# Mutating a nanobody against phage tail assembly chaperone G

The target was phage tail assembly chaperone G from Clostridium cadaveris.

Target sequence: MKITINNKEYKSVKMTRKYYKIYMEAFKQLENKEMYEDDDLDLMIKILVKLYDNNFTEDDINNELSVYEIVYNFMMLQENELLELNKKIEKAQKAFQKSKQ

Starting nanobody, numbered sequentially along the chain: QVQLVETGGGLVQAGGSLRLSCAASGRSISNLIMAWFRQAPGTEREFVALIFRSGTTLYADSVKGRFVISRDNDKNMAYLQMNSLKSEDTAIYYCGARSLFRLGNVRSASMYEYWGQGTQVTVSS

Computed backbone of the complex, before any changes:
């Protein structure tokens, strides 16, 4: 995943089990909420800093990203993992079908 | 905890168009993957299309370029615009929803937690 802060682009860490566990504990608390409170945004910001290897700070996010951009970039971490997994599933299924020819 | 109701099915001639709607209630769809599946008699539910929170879409190869899935989170709705309909598109169409919480095959019907009752689409030649 990539995030742009103050016209600079950053790349998220590889979603190893260590990082995925940290992300999913936070995501699980937020998944069923219809409205995000300040504490929820604080949690998202903290996780974004960690998942981008501390290459920017919480203050960078608080000063440069809108509330919408914070929520969007937090949710995109999970969506991207699903998309990458499903690319591999599709590739494996197509390879299996070819081998049956 | 989420109820889904499909509308917009009916009889249409080949080459025609239909727009299906899926109304959700009980919970916001904002954090759900919304999808359409279909089932012809004697077959299992077949993946048609899905849409993520971000608006990213995936389609079955058989409908790509003809069908367009969309969502309106403010109205708690998902839609399937079906164009250039063919007789093989005849089926009961189901709206499905699942959480982003779990990894897995997003095209698999078994991974969806919530389902509507279905709406019949019949394409005559």
């Amino acid at each position: 995943m990539k995030i742009t802060i103050n016209n600079k682009e950053y790349k998220s860490v590889k979603m190893t089990r260590k990082y995925y566990k940290i992300y999913m504990e936070a995501f699980k608390q937020l998944e069923n909420k219809e409205m995000y409170e300040d504490d929820d945004l604080d949690l998202m910001i903290k996780i974004l800093v960690k998942l981008y290897d501390n290459n920017f700070t919480e203050d960078d996010i608080n000063n440069e990203l809108s509330v919408y951009e914070i929520v969007y970039n937090f949710m995109m971490l999970q969506e991207n993992e699903l998309l990458e997994l499903n690319k591999k599933i599709e590739k494996a299924q197509k390879a299996f079908q070819k081998s049956k020819q | 905890q989420v109820q889904l109701v499909e509308t917009g099915g009916g009889l249409v001639q080949a080459g025609g168009s239909l727009r299906l709607s899926c109304a959700a209630s009980g919970r916001s769809i904002s954090n759900l993957i919304m999808a359409w599946f279909r089932q012809a008699p004697g077959t299992e539910r077949e993946f048609v299309a899905l849409i993520f929170r971000s608006g990213t879409t995936l389609y079955a190869d058989s409908v790509k370029g003809r069908f367009v899935i969309s969502r309106d989170n403010d109205k708690n709705m998902a839609y399937l615009q079906m164009n250039s309909l063919k007789s093989e598109d005849t089926a009961i169409y189901y709206c499905g929803a699942r959480s982003l919480f779990r990894l897995g095959n997003v095209r698999s019907a078994s991974m969806y937690e919530y389902w509507g009752q279905g709406t019949q689409v019949t394409v005559s030649s």

All structures and binding outcomes described here were computed rather than measured.

## Trial 1: N31S/S54D/R102Y

With N31S/S54D/R102Y, predicted binding fell far below the baseline, the starting nanobody. Binder N31 had hydrogen-bonded to target Y36 and the E31 backbone, S54 had bonded to target E79, and R102 had only grazed the surface. The variant could not be placed reliably, though an aspartate beside E79 would plausibly be repelled.

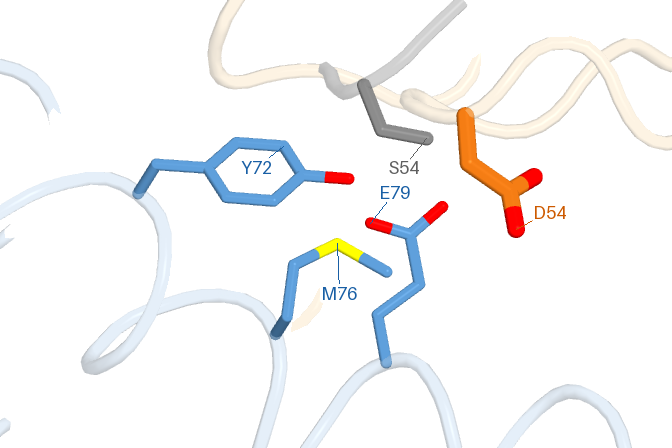
S54D near target Y72, M76 and E79, with the old side chain gray, the new one orange and target residues blue. Dashes in these pictures mark polar contacts in a single prediction; the text follows the consensus of the predictions, so the two can differ.

## Trial 2: N31G/R102K/L103I

Once N31G/R102K/L103I was introduced, the modelled binder held the target more loosely. Glycine gave up the CDR1 hydrogen bonds of N31, a likely cost. In CDR3, I103 kept target Y20 but traded E81 and L82 for L85, while K102 stayed as peripheral as the arginine.

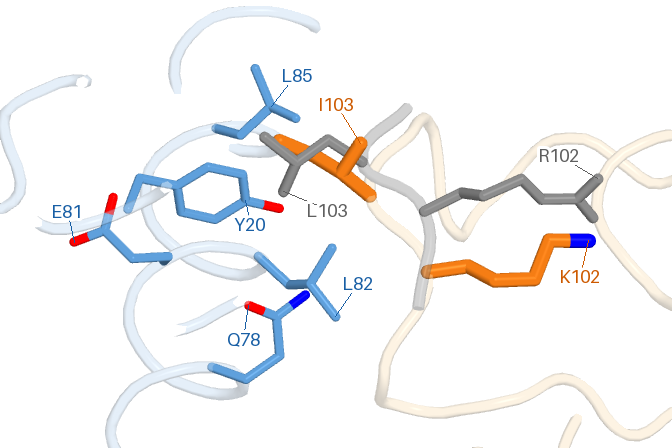
L103I and R102K with target Y20, Q78, E81, L82 and L85.

## Trial 3: S54A/T56R/F101Y

Against the baseline, S54A/T56R/F101Y was predicted to make a poorer binder. In CDR2, the hydroxyls of S54 and T56 had both bonded to target E79, and the mutations left only the backbone bond from residue 54. Y101 still lay against target M24 and E31, so the loss around the carboxylate seemed the likelier cause.

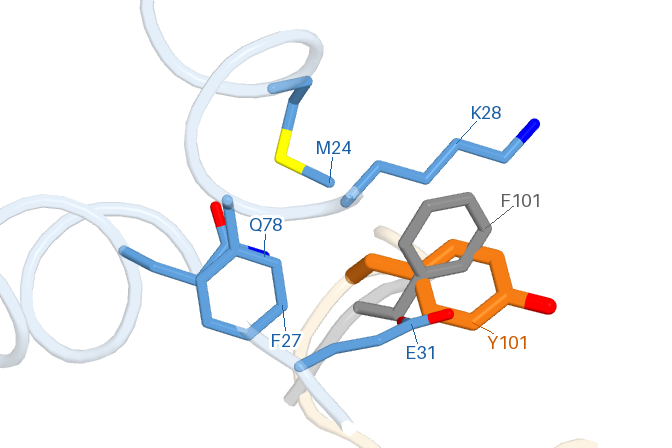
F101Y with target M24, F27, K28, E31 and Q78.

## Trial 4: R53F/S54L/N105F

The R53F/S54L/N105F variant engaged the target far less strongly in the prediction, and no trustworthy complex emerged. Binder R53 had rested on target M75, and N105 on I89. Leucine at 54 could not replace the serine's side-chain bond to target E79, but the individual effects could not be separated.

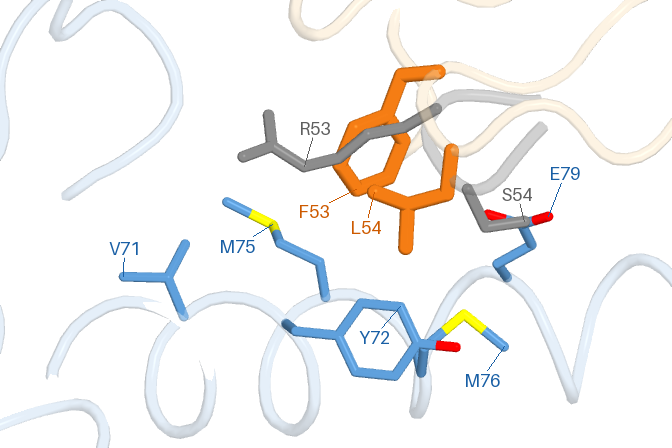
S54L and R53F near target Y72, M75, M76 and E79.

## Trial 5: S28K/R53F/R102K

In the presence of S28K/R53F/R102K, predicted binding was enhanced, and this became the baseline. Where binder R53 had reached only target M75, phenylalanine spread across Y72, M75 and M76. An aromatic ring suits such a tyrosine and methionine patch, and probably contributed. Binder K28 stayed against target E34 without the serine's backbone bond, and K102 made little contact.

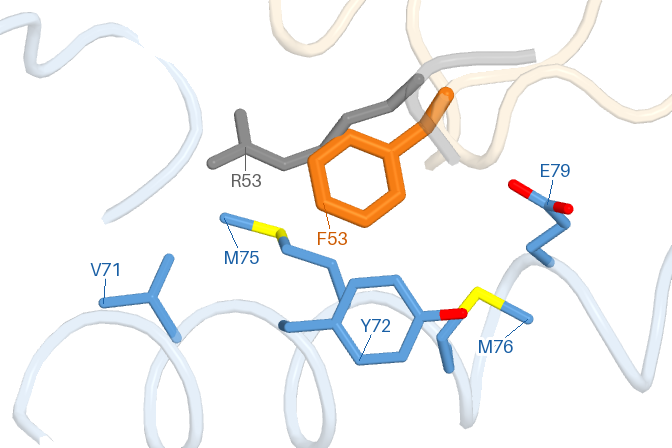
R53F with target Y72, M75, M76 and E79.

## Trial 6: S30I/R107K/A109P

With S30I/R107K/A109P, the binder was expected to bind about as before, so the baseline stood. Lysine at 107 preserved the arginine's salt bridge to target E90, suggesting that either cation would serve. Binder I30 just brushed target Y36, and residue 109 remained off the interface.

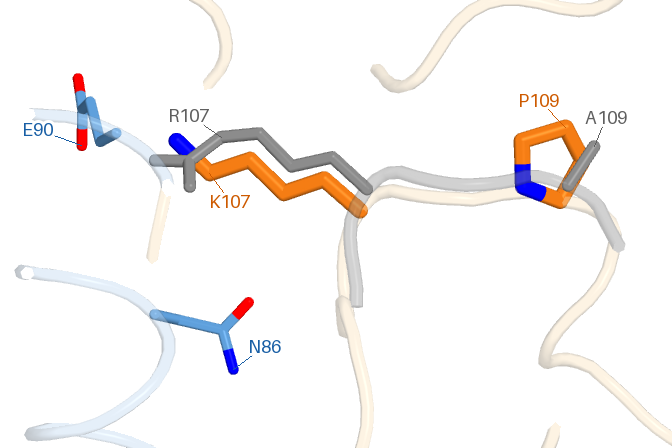
R107K and A109P, with target N86 and E90.

## Trial 7: N105D/R107K/M111N

N105D/R107K/M111N was predicted to make a better binder and was carried forward. The mutated sites did not explain the gain: residue 105 still lay on target I89, 107 still paired with E90, and 111 remained out of contact. Elsewhere, binder N31 regained its bond to target Y36, and framework D61 no longer sat close to the like charge of target E90.

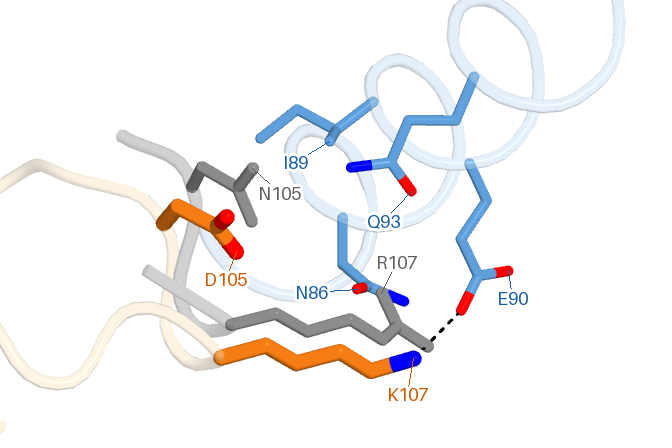
N105D and R107K with target N86, I89, E90 and Q93.

## Trial 8: L100I/F101E/V106A

The L100I/F101E/V106A variant engaged the modelled target far less strongly than the baseline did. Binder F101 had nestled among target F27, L30, E31 and F74. Glutamate put a charge into this largely hydrophobic site, close to the negative E31, which was probably costly. I100 kept its backbone bond to target Q78, while A106 lost the valine's packing against L82.

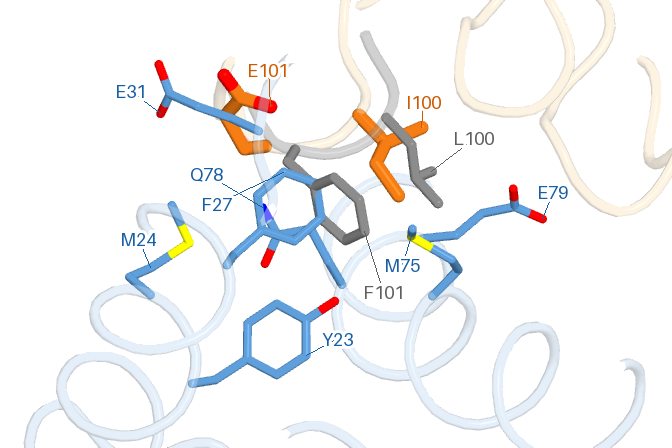
F101E and L100I with target M24, F27, E31, M75 and Q78.

## Trial 9: L58G/D105N/K107R

With L58G/D105N/K107R, predicted binding was diminished. The reversions at 105 and 107 kept their contacts with target I89 and E90. Glycine, however, removed the leucine that had covered target L83 and N86, and nearby binder T56 lost its bond to E79. That thinning of the CDR2 surface may have mattered, although it was not tested alone.

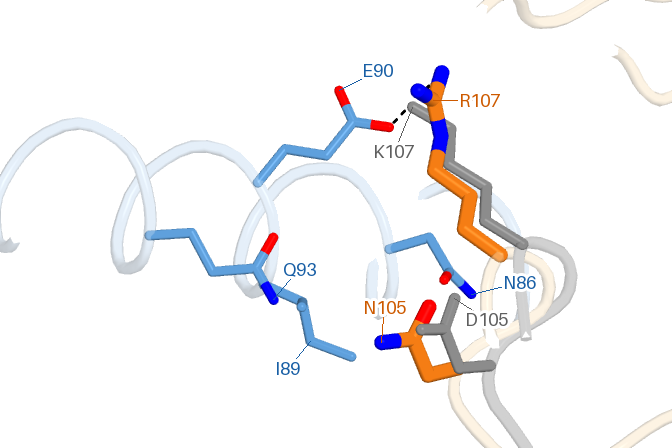
D105N and K107R with target N86, I89, E90 and Q93.

## Trial 10: F53L/L100G/Y114P

Once F53L/L100G/Y114P was introduced, the computed hold on the target was much looser. Leucine at 53 kept none of the ring's contacts, and G100 gave up the packing against target M75, Q78 and E79. Both sides of M75 were thus apparently left uncovered. Binder Y114 had only skimmed target N32, so proline had little contact to lose.

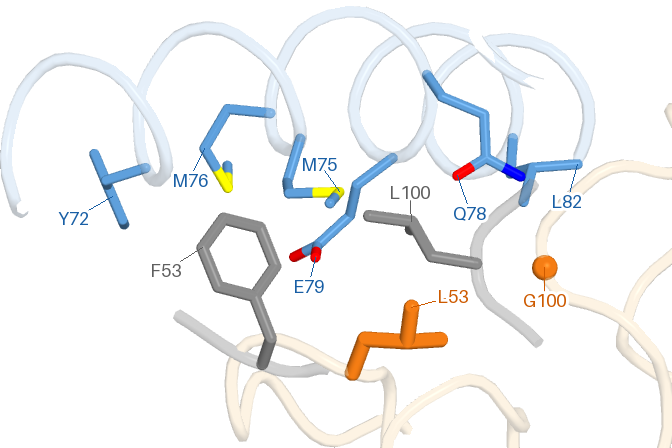
L100G and F53L with target Y72, M75, M76, Q78 and E79.

## Trial 11: R27D/S54A/K102N

R27D/S54A/K102N was predicted to leave a much poorer binder. R27 had lain along target N32 and E34, and aspartate, shorter and of the same charge as E34, hardly reached N32. A54 lost the hydroxyl bond to target E79, and N102 lost the backbone bond that K102 had been making to Q78. The whole binder shifted, drawing F53 off target Y72 and M76.

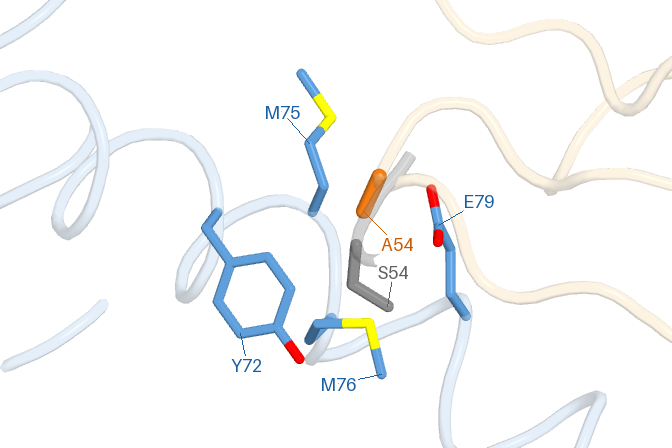
S54A with target Y72, M75, M76 and E79.

## Trial 12: R27K/F53I/K107Y

The R27K/F53I/K107Y variant bound far less strongly in the prediction. Binder K27 only grazed target E34, suggesting that charge alone did not replace arginine. I53 retained only M76 from the ring's packing surface on the target, and Y107 exchanged the salt bridge to E90 for contact with N86.

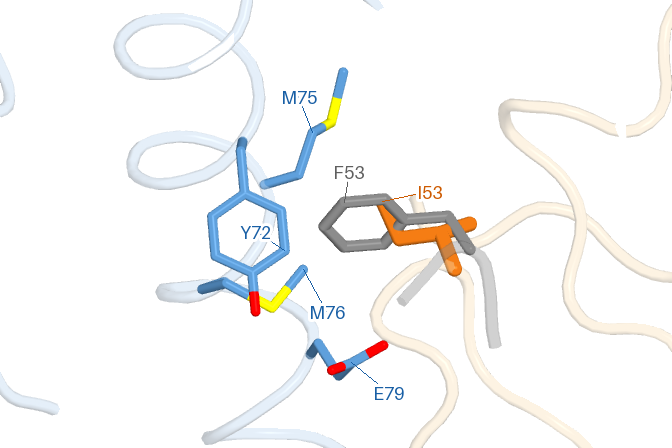
F53I with target Y72, M75, M76 and E79.

## Trial 13: R27G/F53M/L58M

In the presence of R27G/F53M/L58M, predicted binding dropped sharply. G27 left target N32 and E34 altogether. M53 still reached target M75 and M76 but missed Y72, and M58 only brushed L83 and N86. The flexible methionines kept the hydrophobic character but apparently not the fit.

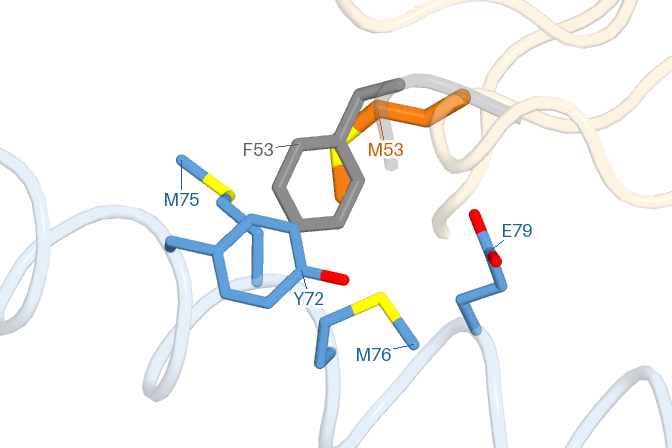
F53M with target Y72, M75, M76 and E79.

## Trial 14: T56R/L103F/V106I

With T56R/L103F/V106I, modelled binding was essentially unchanged, and the baseline was kept. R56 replaced the threonine's hydrogen bond to target E79 with a salt bridge. F103 extended from target Y20 to E81, L82 and L85, and I106 added N86 to its L82 contact. These positions accepted bulk, but the extra contact brought no evident gain.

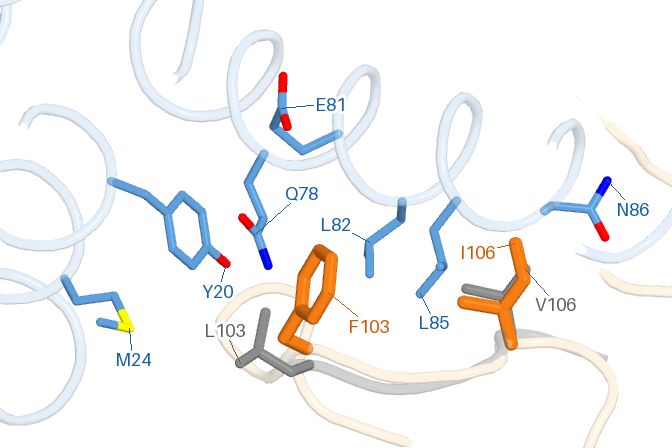
L103F and V106I with target Y20, E81, L82, L85 and N86.

## Trial 15: F53Y/S99H/L100Q

F53Y/S99H/L100Q was predicted to give a poorer binder. Y53 kept target Y72 and M75 but lost M76 and E79. Q100 hydrogen-bonded to target E79, at the expense of the leucine's packing and its backbone bond to Q78. H99 preserved the serine's bond to the target E31 backbone, so positions 53 and 100 were the stronger suspects.

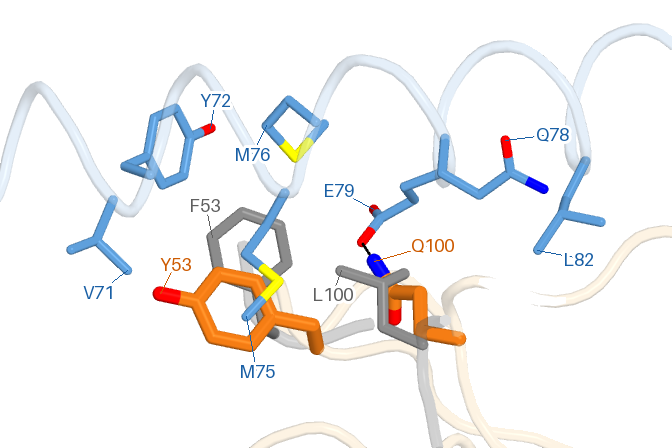
F53Y and L100Q with target Y72, M75, M76, Q78 and E79.

## Trial 16: F53Q/K102R/D105N

The F53Q/K102R/D105N variant engaged the target less strongly in the model. R102 kept the backbone bond to target Q78, and N105 stayed on I89. Polar Q53, by contrast, made only glancing contact with target M75 and E79, so losing the ring was the most plausible explanation.

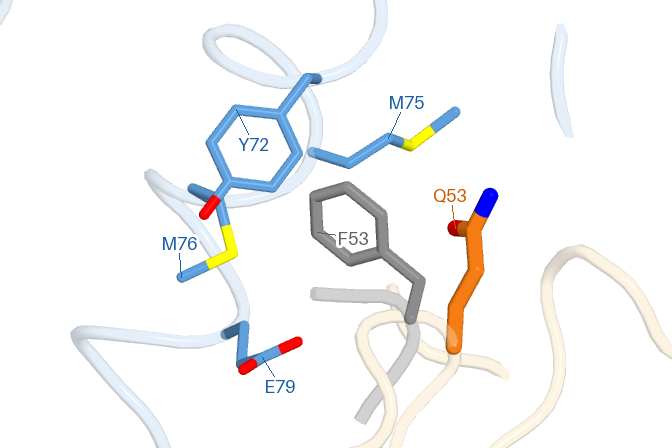
F53Q with target Y72, M75, M76 and E79.

## Trial 17: F53V/S54P/L58I

With F53V/S54P/L58I, predicted binding was greatly diminished. V53 scarcely reached target M75. P54 took up contact with target Y72 and M76, but proline has neither a hydroxyl nor a backbone NH to offer E79. I58 kept target L83 and lost N86.

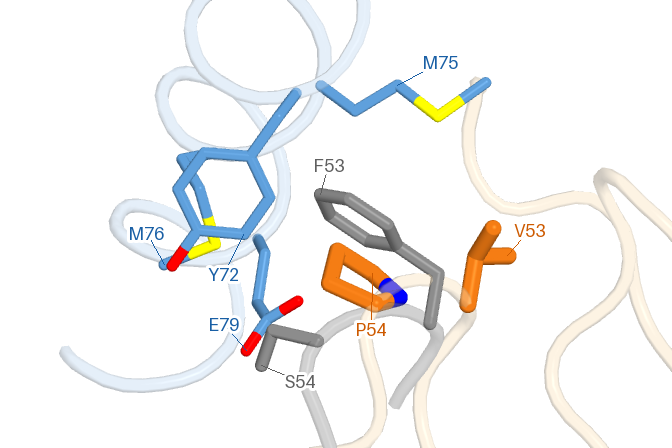
S54P and F53V with target Y72, M75, M76 and E79.

## Trial 18: G26M/L100N/E113D

Once G26M/L100N/E113D was adopted, the binder was predicted to hold the target more tightly. N100 kept the leucine's packing against target M75 and Q78 and its backbone bond to Q78. It also added a hydrogen bond to the M75 backbone, which the longer glutamine had not made. Binder M26 only grazed target E34 and D113 made no contact, so N100 was the likeliest contributor, though it was not isolated.

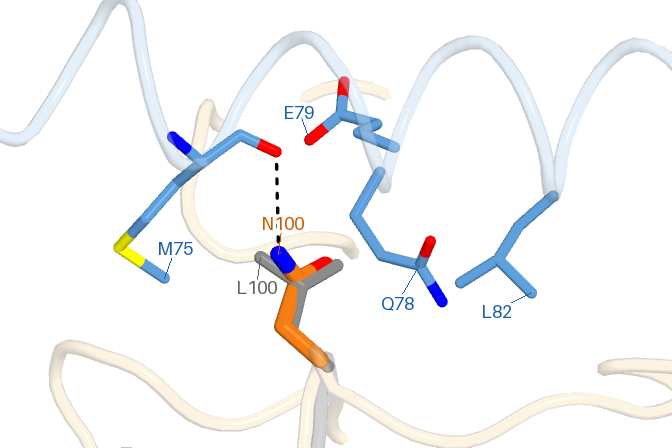
L100N with target M75, Q78, E79 and L82.

## The final design

The variant from trial 18 was the best overall, with a confidently modelled interface and far better predicted binding than the starting nanobody. It carried G26M/S28K/R53F/L100N/R102K/N105D/R107K/M111N/E113D.

Final sequence: QVQLVETGGGLVQAGGSLRLSCAASMRKISNLIMAWFRQAPGTEREFVALIFFSGTTLYADSVKGRFVISRDNDKNMAYLQMNSLKSEDTAIYYCGARSNFKLGDVKSASNYDYWGQGTQVTVSS

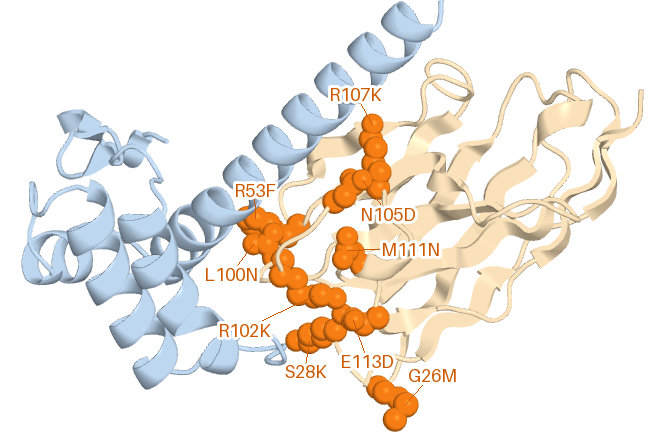
The final complex, with the target pale blue, the binder pale orange and side chains that differ from the start as orange spheres.

## What the target wants from a binder

The predictions favored a phenylalanine on each side of target M75: binder F53 against Y72, M75 and M76, and F101 against F27, L30 and F74. Between them, asparagine at 100 supplied both packing and a hydrogen bond to the helix backbone. Hydrophobic binder residues at 52, 58, 103 and 106 covered target L82, L83 and Y20, with room for larger side chains at the last two positions.

Around this core, the favored designs gave the target's acidic residues suitable partners. Target E79 took serine at 54 and threonine, or possibly arginine, at 56, while E90 took lysine or arginine at 107. In CDR1, arginine at 27 lay against target E34 and asparagine at 31 bonded to Y36.

The predictions disfavored acidic side chains facing target E31, E34 or E79, and glycine in place of a contacting residue. Every variant that replaced binder R27, N31, F53 or S54 also lost ground. Since mutations always came in groups, these preferences remain inferences, firmest where the pattern recurred, as at positions 53 and 54.